The target is an argininosuccinate lyase C-terminal domain-containing protein from Mesangiospermae.

Target sequence: MGDSSASYIHLVHHLIEECIIFNMSKEECMETLSKHANIKPIITSTVWKELEKENREFFEAYTKSREAGSSEMVTKQRIQKMLFDLTQSGDNSTTTDDDGDESESDD

Starting nanobody, numbered sequentially along its chain: QVQLQESGGGLVQPGGSLRLSCAASGSISTIFYVGWYRQAPGKQREPVAISRIFGDTEYAEPVKGRFTISRDNAQNKVYLQMNSLKPEDTAVYYCWLSDLVRNTDSWGQGTQVTVSS

Here is the predicted structure of the unmutated complex.
């Protein structure tokens, strides 16, 4: 695409959203995206700070929730299932990983 | 707990358009997911369109390219623009919010959309 910088920033926005779904701090997000997506931490930090400016109320609530140490695993699983259902409409393949062959559909 | 009220449903001919609106009783600026589900008679409620807080959108395959979700945080509204409507789009459409921070979901009462020749 001709707008590689805009596409890159949209990718970083998307990955930051994923980190937030997994209840990560800015620092955890920087480390994770560096390790797994080869994104320089300074880029992640810059985009995160810009998102904070645009979404101050959300980030204040998010940070407060994280500092309270609440368990959010059940909520995350429910939301992940919902997103999975949206992208997999009509897919009736196995939904468990009881053995590796079934989850990969490698018959 | 945010209350949701849908509007904009109705009867429309195939190929027509409708714009659904969802008014929230409070601020949606902190709500990570907003979306629309639908339920046809005798079927399970299914997701139609979801918008994440920073603008990412996802659509069910049958509506891709025809439906557009948007949110207006300043007015606390969520919209669903529905174009090129088909009889199989006939359903009750529900507005939905999911607040990751407070671990709560909110649902509207639903608005009927009927696509009939």
């Amino acid at each position: 695409m001709g707008d590689s910088s805009a596409s890159y920033i949209h990718l970083v926005h998307h990955l930051i959203e994923e980190c937030i779904i997994f209840n990560m701090s800015k620092e955890e997000c920087m480390e994770t995206l560096s390790k797994h997506a080869n994104i320089k931490p300074i880029i992640t930090s810059t985009v995160w700070k810009e998102l904070e400016k645009e979404n101050r109320e959300f980030f204040e609530a998010y940070t407060k929730s994280r500092e309270a140490g609440s368990s959010e695993m059940v909520t995350k699983q429910r939301i992940q299932k919902m997103l999975f259902d949206l992208t997999q409409s009509g897919d009736n393949s196995t939904t468990t990983d009881d053995d590796g062959d079934e989850s990969e559909s490698d018959d | 707990q945010v209350q949701l009220q849908e509007s904009g449903g109705g009867l429309v001919q195939p190929g027509g358009s409708l714009r659904l609106s969802c008014a929230a009783s409070g601020s949606i600026s902190t709500i990570f997911y907003v979306g629309w589900y639908r339920q046809a008679p005798g079927k399970q409620r299914e997701p139609v369109a979801i918008s994440r807080i920073f603008g990412d959108t996802e659509y069910a395959e049958p509506v891709k390219g025809r439906f557009t979700i948007s949110r207006d945080n300043a007015q606390n509204k969520v919209y669903l623009q529905m174009n090129s409507l088909k009889p199989e789009d006939t359903a009750v459409y529900y507005c939905w919010l999911s607040d990751l921070v407070r671990n709560t979901d909110s649902w509207g009462q639903g608005t009927q959309v009927t696509v009939s020749s």

All structures and binding outcomes here are computed predictions, with nothing measured at the bench.

## Round 1: F32→Y

What does a hydroxyl added in CDR1, F32→Y, do?

It is predicted to weaken binding, so the starting design remains the baseline. The binder's F32 lies against target E17, I20, I21 and F58. Tyrosine hydrogen-bonds to E17 and keeps F58, but gives up the isoleucines, and the binder's F54 loses its backbone hydrogen bond to E17. The new polar bond apparently cannot repay those losses.

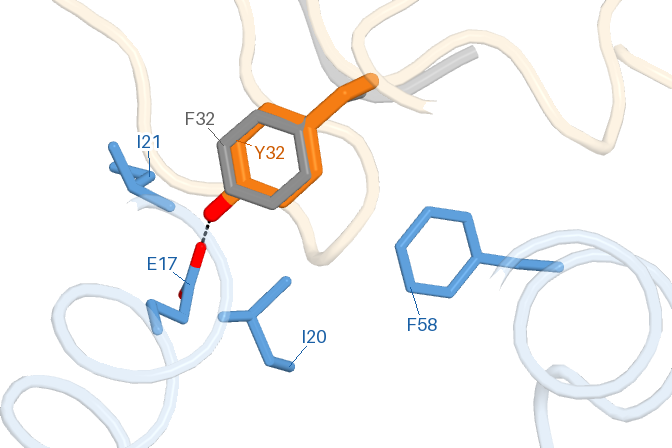
F32→Y beside target E17, I20, I21 and F58, with the old side chain gray, the new one orange and target residues blue. These views use one predicted model apiece and draw its polar contacts as dashes; a bond that most other predictions lack is treated as absent in the text.

## Round 2: Y33→R + V101→D

How do new charges in CDR1 and CDR3, Y33→R + V101→D, fare?

The pair comes out behind in the prediction. Binder Y33 rests on target I79, whereas arginine only grazes target I21. Aspartate trades valine's packing against target F58, A61 and Y62 for a hydrogen bond to S65, and the binder shifts. Lost hydrophobic contact is a plausible cause, though neither edit can be blamed alone.

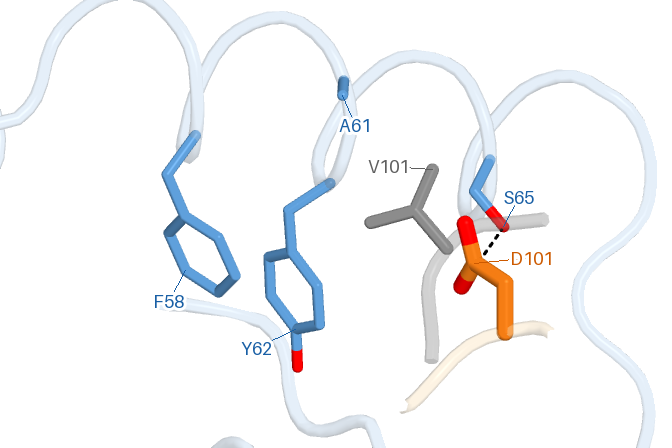
V101→D with target F58, A61, Y62 and S65.

## Round 3: T30→F

What follows from placing an aromatic ring in CDR1 with T30→F?

The variant is far inferior by the score. The original threonine sits against target E57 and F58, but with phenylalanine the binder has no reliable placement. The ring may be too large for this spot, although there are no dependable new contacts to confirm that.

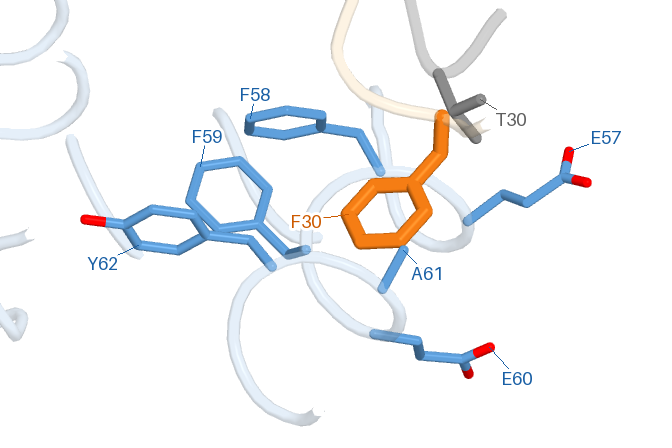
T30→F laid onto the baseline pose, near target E57, F58, A61 and Y62.

## Round 4: R52→L

How does the design respond when R52→L removes a charge from CDR2?

Binding is predicted to weaken. The binder's arginine forms salt bridges with target E17 and E18. Leucine still touches E17 but offers these acids neither a countercharge nor a hydrogen bond. That loss seems to outweigh added packing elsewhere, against target I21, E72 and K76.

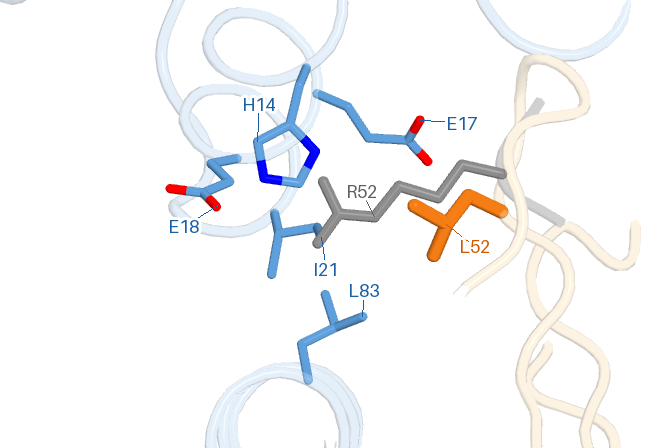
R52→L with target H14, E17, E18 and I21.

## Round 5: R52→S

What about a small polar residue at the same position, R52→S?

The prediction is essentially unchanged, and the baseline keeps arginine. Serine replaces the salt bridges with a hydrogen bond to target E17. Set beside leucine, this suggests that a polar partner for the target's acidic patch matters more than a positive charge as such.

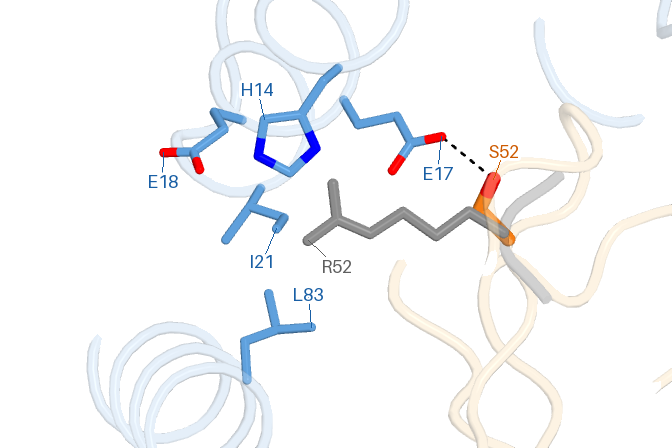
R52→S near target H14, E17, E18 and I21.

## Round 6: F32→W + F54→D

What happens when F32→W + F54→D replaces phenylalanines in CDR1 and CDR2?

Together the edits are predicted to weaken binding greatly. In the baseline, binder F32 covers the patch around target I20 and I21, while F54 nestles among target E17, I20, L51, N55, F58 and F59. The variant yields no trustworthy arrangement. Tryptophan may crowd its site, and aspartate would bring a negative charge into a largely oily pocket beside E17, but their effects cannot be separated.

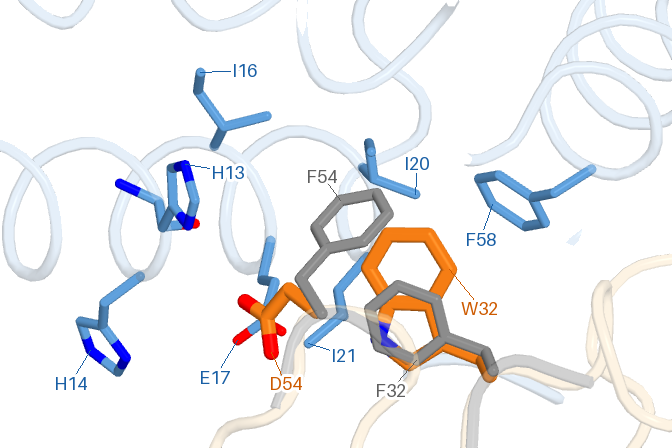
F32→W + F54→D laid onto the baseline pose, with target E17, I20, I21 and F58.

## Round 7: S29→Y

Does a larger side chain in CDR1, S29→Y, make a difference?

The variant is about level by the score, so serine stays. Its hydrogen bond to target E57 disappears in the variant, where tyrosine merely brushes target F58. That bond therefore looks dispensable, and the position fairly tolerant.

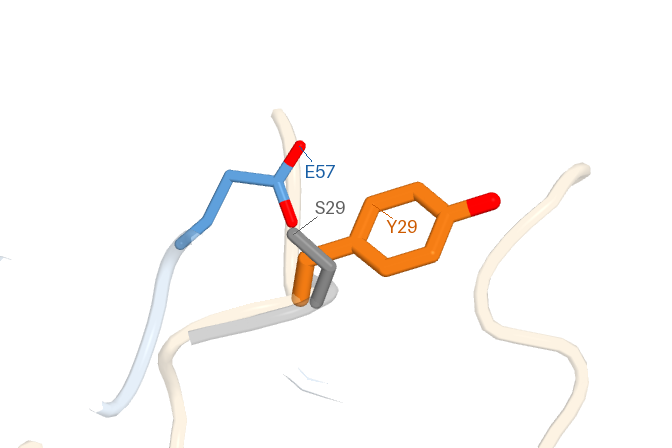
S29→Y beside target E57.

## Round 8: Y33→D + R52→Y

Where does Y33→D + R52→Y, spanning CDR1 and CDR2, leave the design?

It comes out far behind in the prediction. The edits remove the binder ring that meets target I79 and the arginine that pairs with target E17 and E18, and no convincing complex emerges. A more negative binder may be repelled by those acids, though the contribution of each edit is unknown.

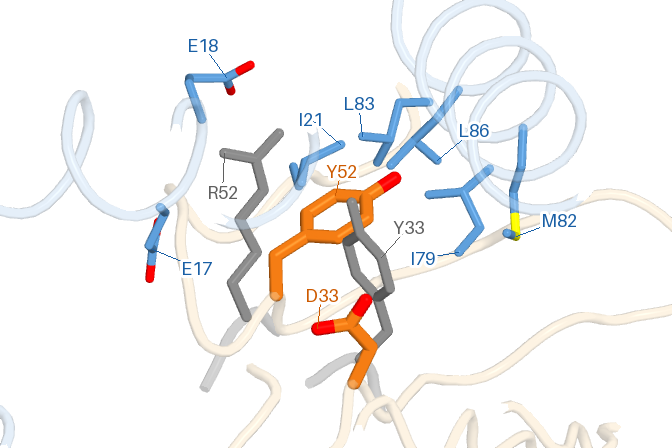
Y33→D + R52→Y laid onto the baseline pose, with target E17, E18, I21 and I79.

## Round 9: E58→Y

What is the effect of exchanging an acid for an aromatic residue in the binder's CDR2, E58→Y?

The edit is predicted to strengthen binding and joins the baseline. Glutamate only skims target L86, and tyrosine makes similarly faint contact with target H14, E18 and T87. Elsewhere, binder Y33, I50 and L100 gain packing against target I21, L83 and K76, respectively. The direct contacts explain little, though removing a negative charge near target E18 may help.

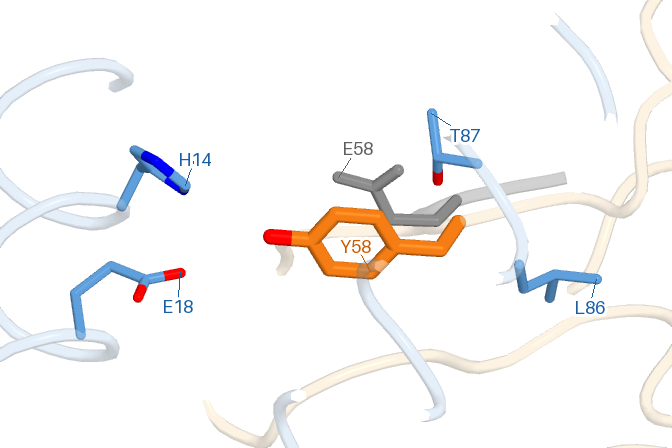
E58→Y with target H14, E18, L86 and T87.

## Round 10: F54→T + Y58→R

How does the CDR2 pair F54→T + Y58→R compare with this baseline?

By the score it is far inferior. Threonine hydrogen-bonds to target E17 and still touches L51, but lacks the ring's contacts with target I20, N55, F58 and F59. Arginine finds no lasting partner. An underfilled pocket is a likely contributor, although the pair also removes the tyrosine just adopted.

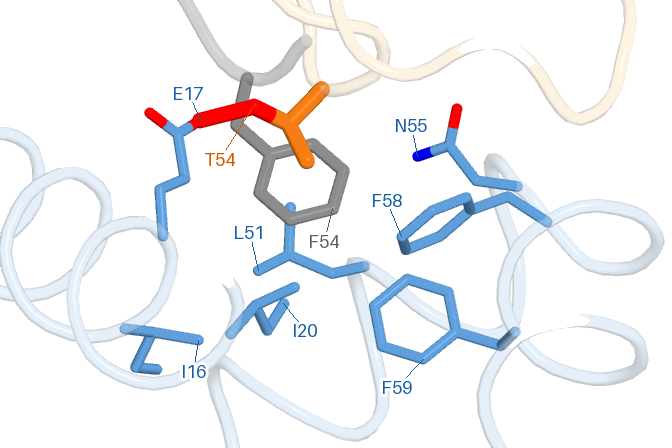
F54→T among target E17, I20, L51, N55, F58 and F59.

## Round 11: T30→N

What comes of swapping one polar CDR1 residue for another, T30→N?

Predicted binding holds roughly steady, and threonine is retained. Asparagine leans on target E57 and F58 just as threonine does, although the binder shifts and sheds some contact with target I21 and L83. Given the phenylalanine result, modest size may matter more here than exact identity.

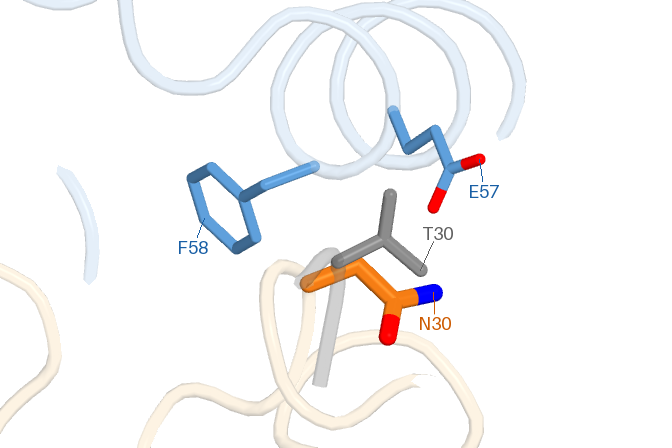
T30→N against target E57 and F58.

## Round 12: R52→N

How does a neutral amide in CDR2, R52→N, perform?

It roughly ties in the prediction and is not carried forward. In this baseline the arginine forms a salt bridge with target E18, whereas asparagine hydrogen-bonds to target E17. Binder Y33 also gains a bond to E17, while F54 loses its own. As with serine, a neutral polar group seems an adequate substitute.

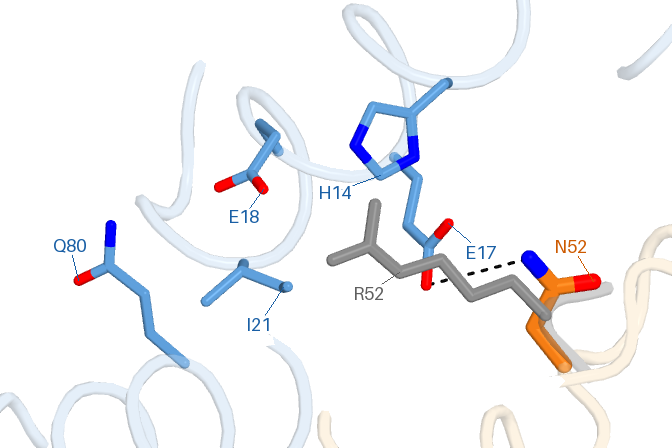
R52→N with target H14, E17, E18 and I21.

## Round 13: F54→Y

What does an extra hydroxyl in CDR2, F54→Y, change?

It is predicted to weaken binding sharply. Phenylalanine fits among target I20, L51, F58 and F59, but the tyrosine variant cannot be placed with confidence. A buried hydroxyl needs both room and a hydrogen-bond partner, which this pocket may not supply.

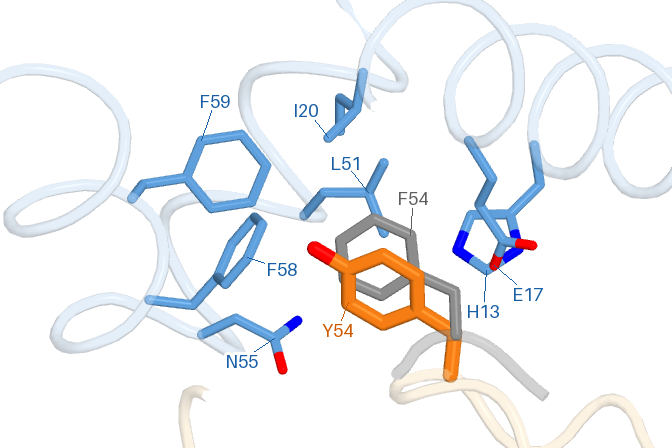
F54→Y with target E17, I20, L51, F58 and F59.

## Round 14: D56→Y

How does replacing the CDR2 aspartate, D56→Y, turn out?

The variant comes out ahead in the prediction and becomes the baseline. Aspartate hydrogen-bonds to target H14 but sits close to the like charge of target E17. Tyrosine rests against H14 without that repulsion, which plausibly explains the gain. The binder also shifts, gaining contacts with target Q77 and R78 while losing others, so the cause may not be purely local.

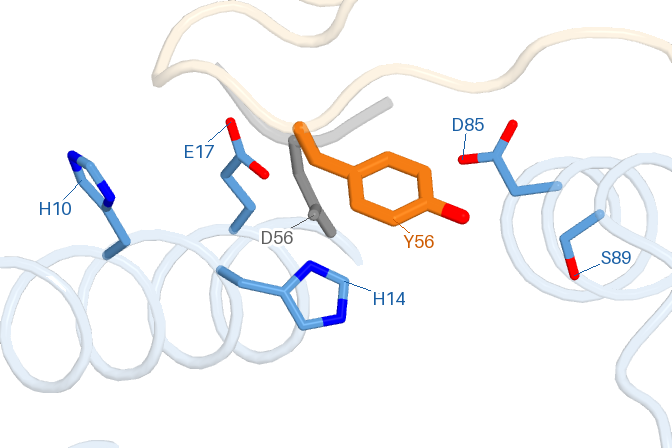
D56→Y near target H10, H14 and E17.

## Round 15: S29→N + V101→I

What results from slightly larger residues in CDR1 and CDR3, S29→N + V101→I?

The pair is superior by the score, and both edits enter the baseline. Serine at this stage only grazes target F58, whereas asparagine lies against target E57 and hydrogen-bonds to it. Isoleucine keeps valine's contacts with target F58, A61 and Y62 while offering more nonpolar surface. In the shifted pose, binder F54 also reaches target I16. Either edit, or both, could be responsible.

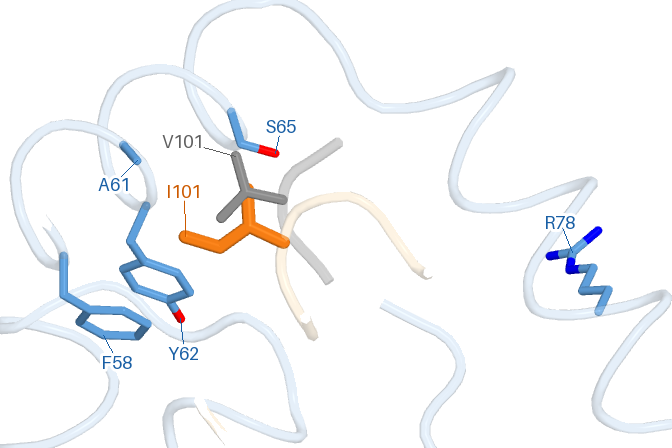
V101→I with target F58, A61, Y62 and S65.

## Round 16: F54→H

How does a different aromatic ring in CDR2, F54→H, compare?

It falls far behind in the prediction. Histidine adds a side-chain hydrogen bond to target E17, touches H13 and keeps L51 and F59, but loses target I16, I20, N55 and F58 as the binder moves. A smaller, more polar ring appears to be a poor match for this hydrophobic pocket.

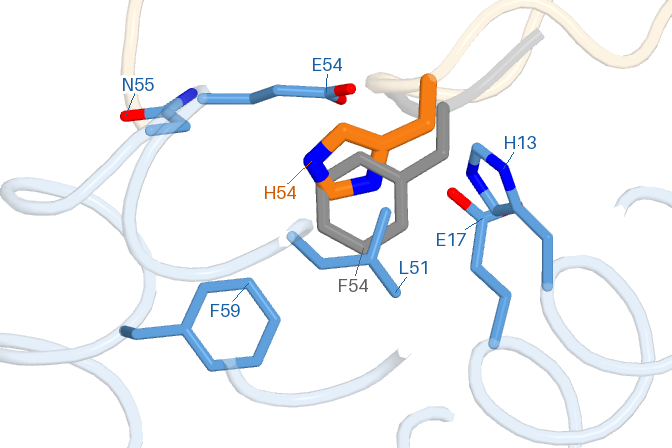
F54→H with target H13, E17, L51 and F59, the old binder laid onto the new pose.

## Round 17: F32→L

What if CDR1 keeps a hydrophobic residue but without the ring, F32→L?

Binding is predicted to weaken greatly. Leucine retains target F58 but loses phenylalanine's contacts with E17, I20 and I21. The pose changes, and although binder Y33 picks up target E17 and I21, binder R52 loses its salt bridge and F54 its backbone hydrogen bond. Hydrophobicity alone seems insufficient without the ring's reach and flat shape.

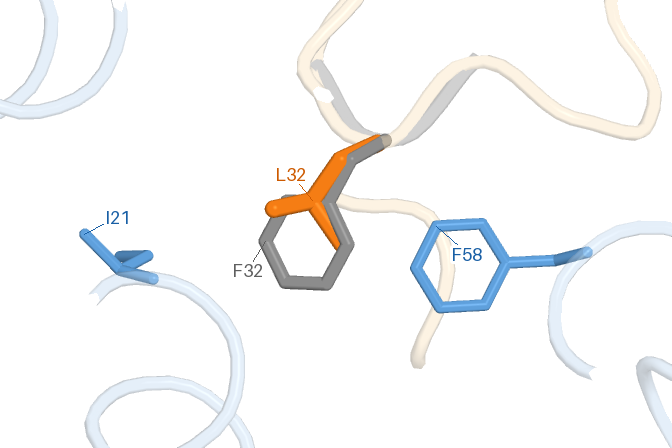
F32→L with target I21 and F58, the old binder laid onto the new pose.

## Round 18: F54→Y

What does F54→Y do now that the baseline carries N29, Y56 and I101?

It is again far inferior by the score. In a shifted pose, tyrosine touches target H13, E17 and L51 but gives up I16, I20, N55, F58 and F59. The backbone hydrogen bonds from binder positions 54 and 55 to target E17 also vanish. The same outcome on different baselines suggests that the pocket itself disfavors the hydroxyl.

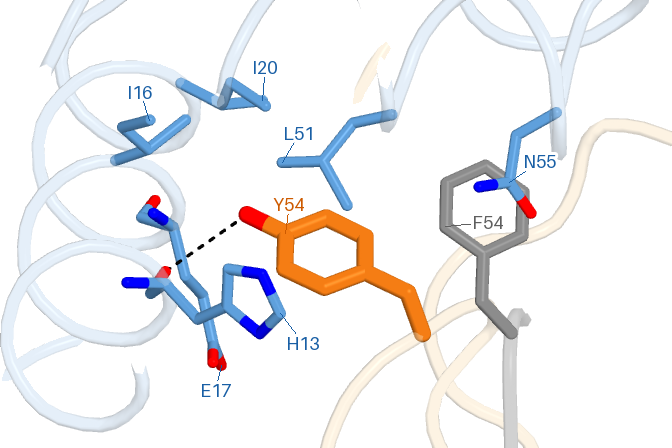
F54→Y with target H13, E17, I20 and L51, the old binder laid onto the new pose.

## What this target wants from a binder

The best design carries S29→N + D56→Y + E58→Y + V101→I. It comes out far ahead of the start in the prediction, with a confidently modelled interface.

Final sequence: QVQLQESGGGLVQPGGSLRLSCAASGSINTIFYVGWYRQAPGKQREPVAISRIFGYTYYAEPVKGRFTISRDNAQNKVYLQMNSLKPEDTAVYYCWLSDLIRNTDSWGQGTQVTVSS

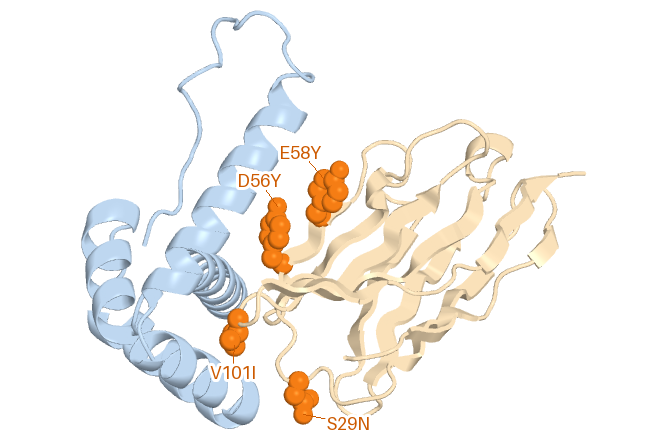
The final complex, with the target pale blue, the binder pale orange and side chains that differ from the start as orange spheres.

The predictions favor an interface built on phenylalanines at binder positions 32 and 54. F32 covers target I20, I21 and F58, while F54 fills the pocket lined by target I16, I20, L51, F58 and F59. Binder L100 and I101 extend this nonpolar surface, although I101 is supported only in combination with N29.

Near target E17 and E18, the predictions favor arginine, serine or asparagine over leucine at binder position 52, and tyrosine over an acid at positions 56 and 58. Position 30 suits a modest polar side chain, while position 29 is more permissive.

They argue against a bulky ring at binder position 30, the tested pairs that put a charge at position 33, and above all any trade of the packing at positions 32 and 54 for a smaller or more polar side chain, even one that gains a hydrogen bond.